# A helical minibinder against an adenylate cyclase

The starting design is a 90-residue minibinder that lays helices 2 and 4 across several strands and a helix of its target, an adenylate cyclase from unclassified Eubacteriales.

Starting design: MSAREELRRLYEEFREEARKASENPKERIFIRVAEKLLELFYKSLRDSEEDSEPDEDMAERLRGKAKSAAKNPSGAVEFIELLDEFVKRR

Target: MEIERKFILKSLPQTELGEKIEYKRHFIYSKDGVEMRIQQKGNMFELERKEKIDNLVSKKEKIEITKEEFDTLKTISNASIERDSYVISVEGREVSLKVYRGVYEGLIRAEVEFATKEEAEGYVPPNWFGREITDTVIGKDSNLINFSRKDFTEEMEKYKN

A model of the two together, with the target as the first chain:
Amino acid sequence: MEIERKFILKSLPQTELGEKIEYKRHFIYSKDGVEMRIQQKGNMFELERKEKIDNLVSKKEKIEITKEEFDTLKTISNASIERDSYVISVEGREVSLKVYRGVYEGLIRAEVEFATKEEAEGYVPPNWFGREITDTVIGKDSNLINFSRKDFTEEMEKYKN
Amino acid sequence: MSAREELRRLYEEFREEARKASENPKERIFIRVAEKLLELFYKSLRDSEEDSEPDEDMAERLRGKAKSAAKNPSGAVEFIELLDEFVKRR
């Protein structure tokens, strides 16, 4: 089980971010709250199944695959996302930063994982996090792949104020 | 036989086939992809508190689609769809 809350950022924090991990993610299946994707995460290749349980909770399984297996599965995909990932410490808690590239450039997400739903519901983000986007169109990669650049730009306008 | 046990048997079968086919790269890759799909879906089931029995027709269809996916990537789409139905058990 994965329990997360997600927030939009206007910009990256000015602290040192640590190691950048490049993600190239391709979607190979989506139906009824289930999505399957393959991804290159730095030098590693993964195959993953994610099932939505509720607004905060998903069920996720992933396995490592070879580059050859990744390239073969990629042939059945028609949608992809590229982003950079960082892990930073914010007020003693690990926060994942995701900086989107290409069609989705301009989106920066801060994502926080929790051990329980109760902890997630009680979490108060720092003032420099923007609006919460946990259960919004821009909060999930599977929703993003349905946007053109124009539609994405229009959607992002909702979060500038 | 439970859905979890049937999927485990198929996963182990294709894992063994992938090992045996390692010396023919073209045939190997499609078999290995099918094996990885089975592994992923088996792991998706292993922690389920409910585990229902598939009907005979579903189990037979799953085996057939696994063999089809082992031959070419287009078979993988249909295999994934059937695997998703198999693990959801609605």

On binder helix 2, Leu40 sits among target Leu47, Arg49 and Ile63, while binder Arg32 and Lys36 form salt bridges with target Glu69. On helix 4, Ile80 rests against target Tyr29 and Met36, and binder Asp84 pairs with target Arg49.

Every structure and change in binding here is computed, not measured. Each variant is built on and compared with the current lead, the best design so far.

## Helix 2 across the target's strands and helix

Q: How does L40F+V87A affect affinity for the target?

A: Predicted affinity falls sharply. Binder Phe40 keeps leucine's neighbours and adds target Met36, while Ala87 loses valine's faint touch on target Arg49. The ring may be too bulky here, though the swaps cannot be judged separately.

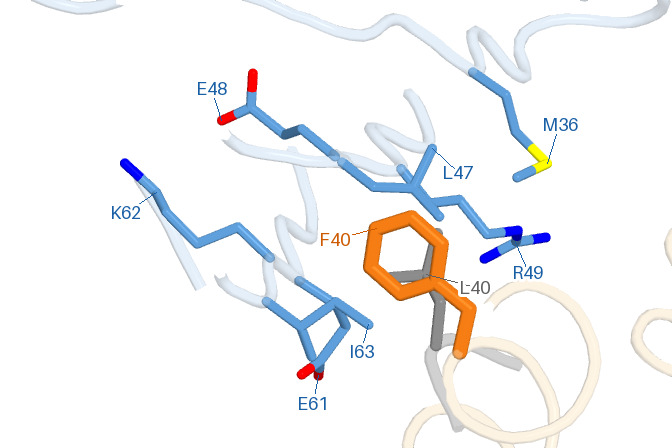
L40F is shown with the old side chain gray, the new one orange and target residues, including Met36, Leu47 and Ile63, blue. Here and below, any dashes link polar atoms that lie close in one sampled model; the text counts only contacts that most of the models share.

Q: Does V33I+R89K improve the fit at the interface?

A: No, modelled binding is about the same, and the start remains the lead. Binder Ile33 meets target Glu69, Thr72 and Leu73 just as valine did, and loop position 89 has no lasting contact either way. Binder Arg32 loses its salt bridge at no apparent cost.

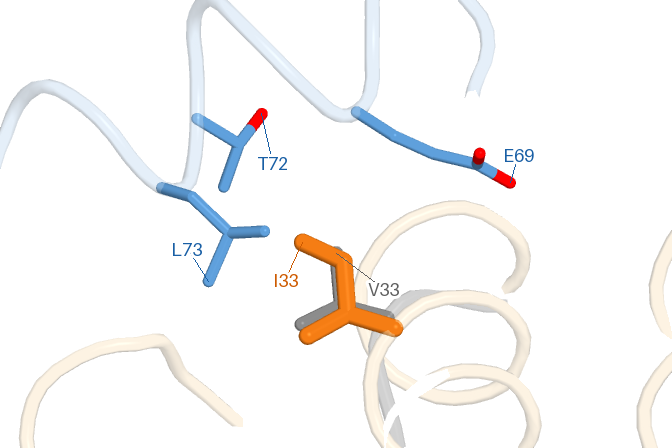
V33I is shown beside target Glu69, Thr72 and Leu73.

Q: After L40E+E81F, does binding go down?

A: Yes, predicted binding drops steeply. Binder Leu40 lay against the target's strands and binder Glu81 against target Tyr29, but the variant cannot be placed reliably, so its contacts are unknown. Burying a carboxylate in leucine's largely nonpolar site is a plausible cause.

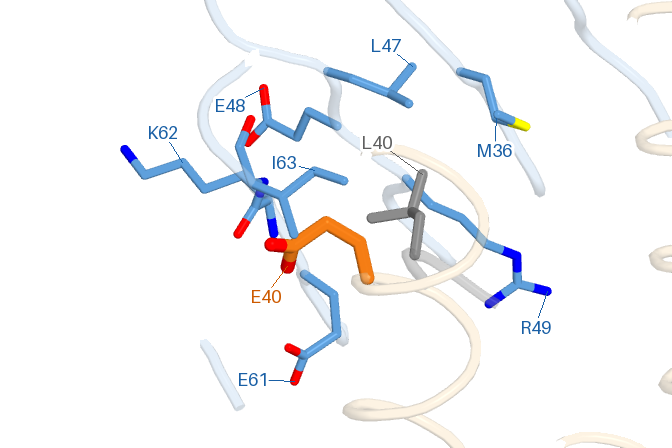
L40E is laid onto the earlier pose, near target Leu47, Arg49 and Glu61.

Q: Will the target be held less tightly after P25E+I29W?

A: Yes, a looser hold is expected. Binder Ile29 touched target Glu68 and Glu69, whereas Trp29 keeps only Glu68, and binder Phe30 leaves target Thr72. Position 25 has no steady contact before or after, so the large indole may be what unsettles this end of helix 2.

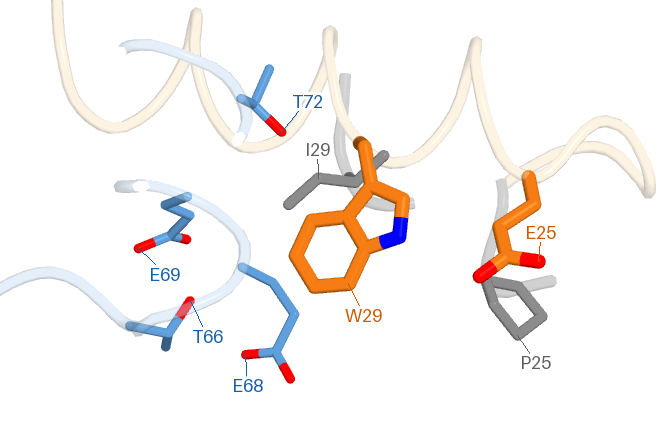
I29W and P25E are shown with target Glu68, Glu69 and Thr72.

Q: What does L37I+L40I do to affinity?

A: Predicted affinity rises, and this variant becomes the current lead. Binder Ile40 gains target Met36 and gives up target Lys62, while binder Ile80 picks up target Ile28. Position 37 stays marginal, brushing target Leu47 and Leu73 instead of Met36 and Leu47. Isoleucine's branching may suit the strand surface better, but the credit belongs to the pair.

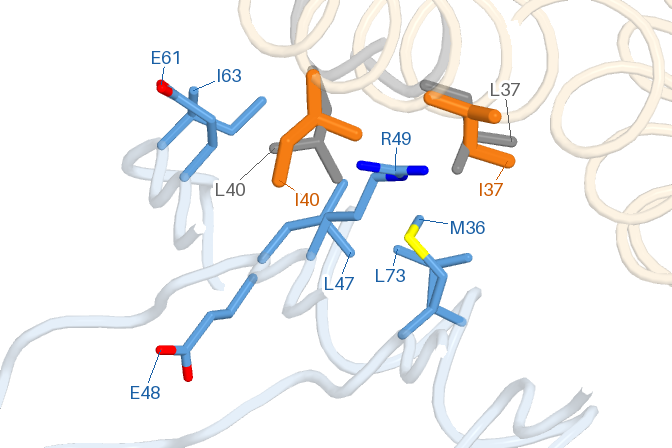
L40I and L37I are shown with target Met36, Leu47, Ile63 and Leu73.

Q: Does V33Y+I40E make the surfaces more complementary?

A: No, computed binding is far worse, and the binder sits differently. Its Tyr33 leaves the target helix for Met36, Leu47, Glu61 and Ile63 on the strands, hydrogen bonding to the Glu61 backbone. Binder Glu40 has no stable partner. The ring seems to occupy a patch that the charged side chain abandons.

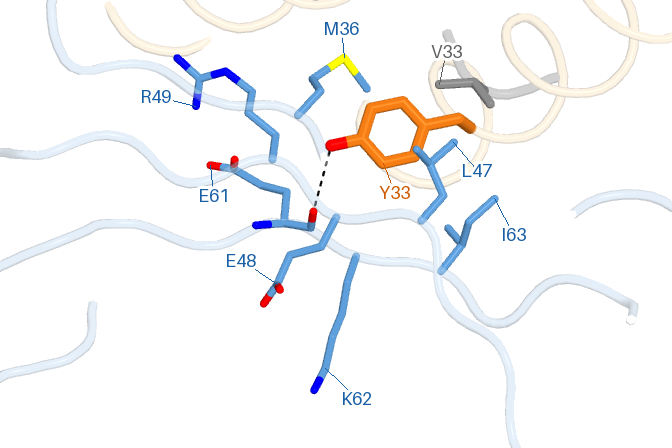
V33Y is shown near target Met36, Leu47, Glu61 and Ile63, with the old binder laid onto the new pose.

## The strand face and its borders

Q: Is binding weakened by E39H+K43H?

A: No, it stays about level in the prediction, and neither swap is kept. Binder Glu39 and Lys43 both touched target Ile63; neither histidine does, although His43 still reaches target Glu61. These border contacts with Ile63 appear dispensable.

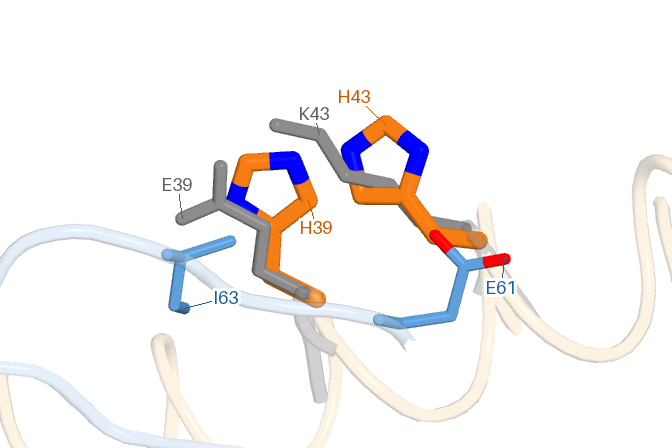
K43H and E39H are shown with target Glu61 and Ile63.

Q: Will I37L+D84M loosen the binder's grip?

A: Yes, the modelled grip is weaker. Binder Met84 still lies against target Tyr29 and Val34, but lacks aspartate's hydrogen bond to Tyr29 and salt bridge to Arg49. Those losses are a likely cause, though restoring the lightly engaged binder Leu37 may also matter, and binder Ile40 loses target Met36.

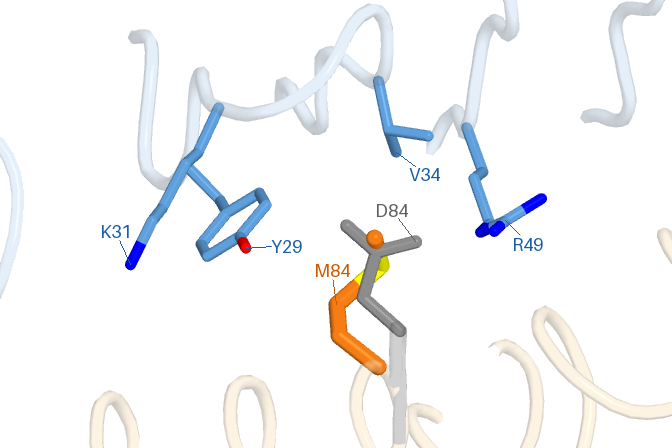
D84M is shown with target Tyr29, Val34 and Arg49.

Q: What is the effect of R32W+I40T on affinity?

A: Predicted affinity decreases. Binder Thr40 retains only target Leu47 and Ile63 from isoleucine's broad footprint, and binder Trp32 touches target Glu69 without a salt bridge. That bridge was lost harmlessly before, which points toward the smaller, more polar threonine, without clearing tryptophan.

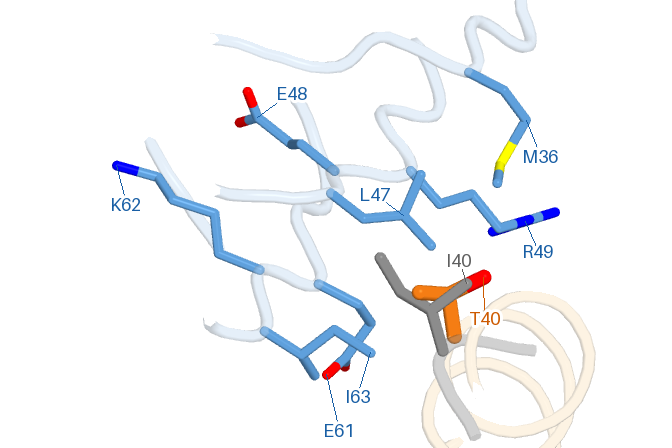
I40T is shown among target Met36, Leu47, Arg49 and Ile63.

Q: Does I29F+K43Q give a better match to the target?

A: No, computed binding worsens. Binder Phe29 adds target Thr72 to isoleucine's contacts, but binder Gln43 only grazes the strand that lysine rested on. Binder Lys36 also loses packing against target Glu69, as does binder Ile40 against target Ile63. As with tryptophan, a ring at position 29 may disturb how the helix sits.

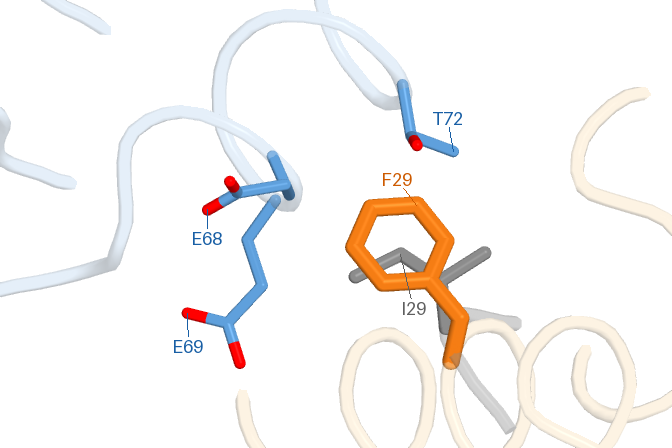
I29F is shown beside target Glu68, Glu69 and Thr72.

## Around target Glu61 and Glu69

Q: Does binding fall after R32K+K43R?

A: No, it is predicted to hold roughly steady, so the current lead stays. Binder Lys32 touches target Glu69 but forfeits the salt bridge, again suggesting that it is optional. Binder Arg43 keeps lysine's charge and its contacts with target Glu61 and Ile63.

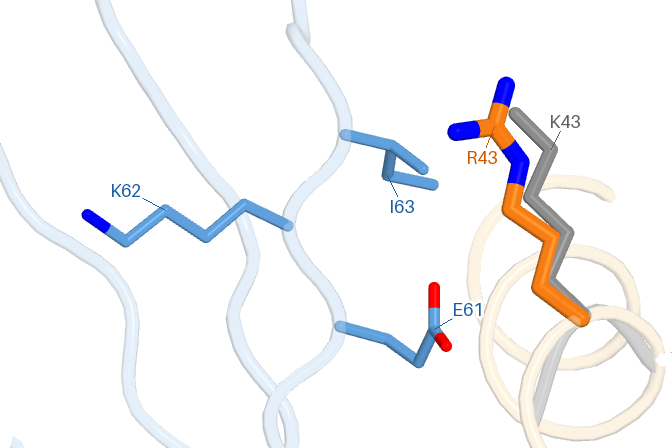
K43R is shown with target Glu61, Lys62 and Ile63.

Q: Will the target be bound less tightly after K36R+S44V?

A: No, tighter binding is predicted, and both swaps join the current lead. Binder Arg36 preserves lysine's packing against target Ile63, Ile65 and Glu69, keeps the salt bridge, and adds a hydrogen bond to the backbone of target Glu64. Binder Val44 stays against target Arg49, giving up serine's hydrogen bonds to target Arg49 and Lys59. The guanidinium's reach and extra donors may explain the gain, although valine could also help by favoring a nonpolar contact.

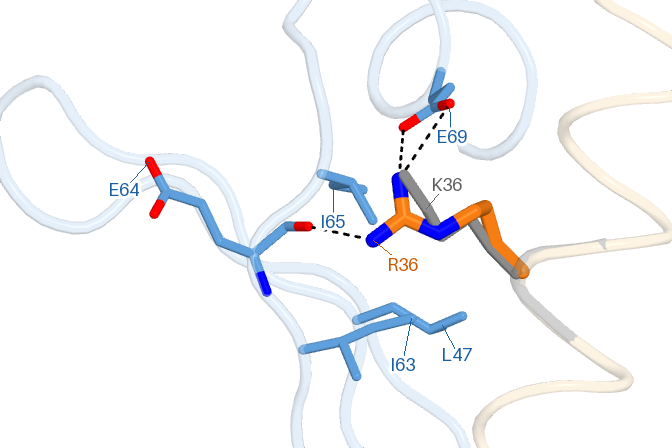
K36R is shown with target Ile63, Glu64, Ile65 and Glu69.

## Helix 4 and the middle of helix 2

Q: How does affinity respond to I37W+I80D?

A: Predicted affinity plunges, and no dependable binding arrangement emerges. Binder Ile80 had covered target Ile28, Tyr29 and Met36, while binder Ile37 skimmed target Leu47 and Leu73. A charge on that hydrophobic patch, crowding by tryptophan, or both could be responsible.

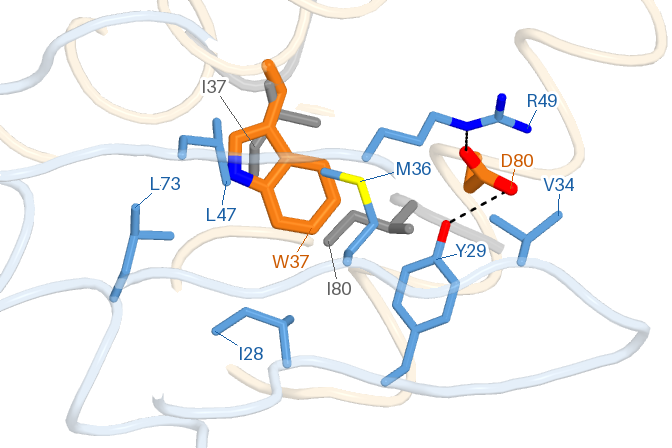
I80D and I37W are shown with target Ile28, Tyr29, Met36, Leu47 and Leu73.

Q: Does F30M+R36F improve complementarity?

A: No, modelled binding is much weaker. Binder Met30 keeps phenylalanine's contact with target Thr72. Binder Phe36 packs where arginine did, but can neither pair with target Glu69 nor hydrogen bond to the Glu64 backbone, and nearby binder residues lose contacts too. This suggests that packing alone is insufficient at position 36.

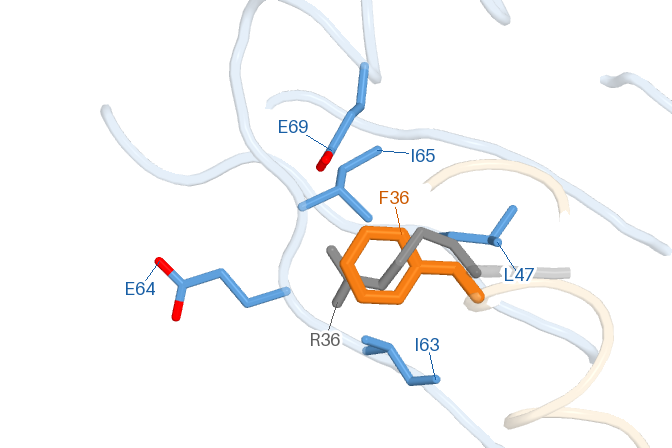
R36F is shown with target Ile63, Glu64, Ile65 and Glu69.

Q: With E81F+D84L, does binding decline?

A: Yes, the predicted decline is large. Both new side chains touch target Tyr29, but the salt bridges from binder Glu81 to target Lys31 and from binder Asp84 to target Arg49 vanish. So do aspartate's hydrogen bond to target Tyr29 and its contact with Val34. Together with the D84M variant, this suggests that the basic patch prefers acidic partners.

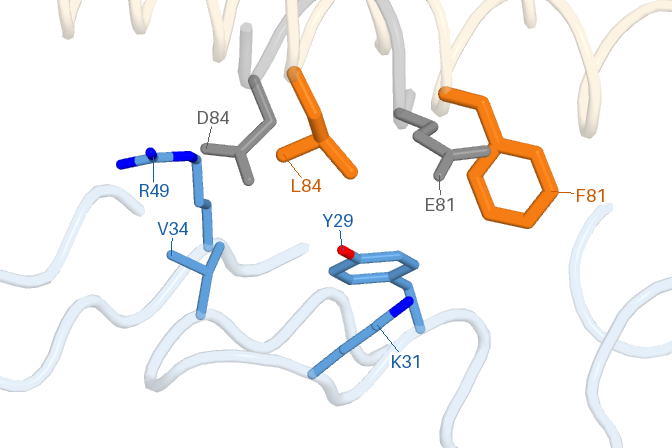
D84L and E81F are shown with target Tyr29, Lys31, Val34 and Arg49.

Q: Will I37M+K43M leave the target less tightly bound?

A: No, about equally tight binding is expected, and the swaps are not kept. Binder Met37 settles against target Leu47 and Leu73, which isoleucine only brushed. Binder Met43 touches target Glu61 and Ile63, but loses lysine's salt bridge to Glu61 and hydrogen bond to the Lys62 backbone. Binder Ile40 also sheds some packing, so gains and losses may cancel.

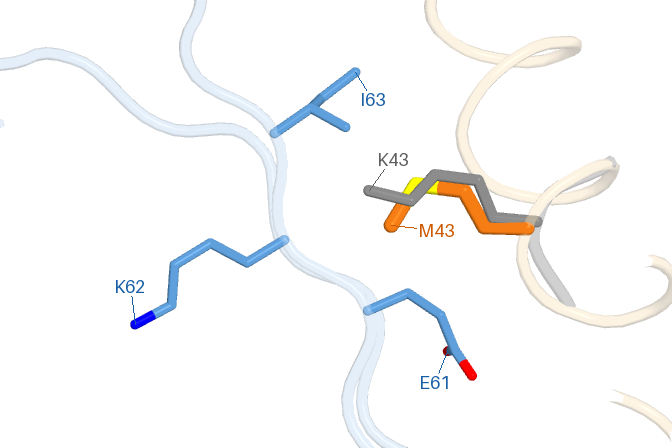
K43M is shown with target Glu61, Lys62 and Ile63.

## The whole interface

The best design carries L37I+L40I+K36R+S44V. It is predicted to bind far better than the start, with a confidently modelled interface.

Final design: MSAREELRRLYEEFREEARKASENPKERIFIRVAERILEIFYKVLRDSEEDSEPDEDMAERLRGKAKSAAKNPSGAVEFIELLDEFVKRR

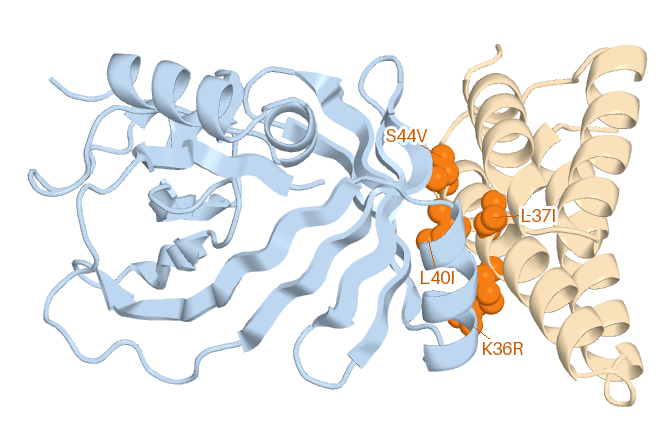
The final complex has the target in pale blue, the binder in pale orange and the side chains that differ from the start as orange spheres.

Because the swaps came in pairs, preferences at single positions are inferences. The predictions favor a medium-sized aliphatic side chain at binder position 40, with isoleucine at both 37 and 40 doing well, and a hydrophobic residue at 80 against target Tyr29 and Met36. Around that centre they favor matched charges: arginine at binder 36, introduced alongside Val44, for target Glu69 and the Glu64 backbone, and aspartate at binder 84 for target Tyr29 and Arg49. Binder Glu81 may add support through target Lys31.

Binder positions 32, 39 and 43 appear more forgiving. The predictions disfavor variants with acidic residues at 40 or 80, phenylalanine or threonine at 40, aromatic rings at 29, or nonpolar replacements for the charges at 36 and 84.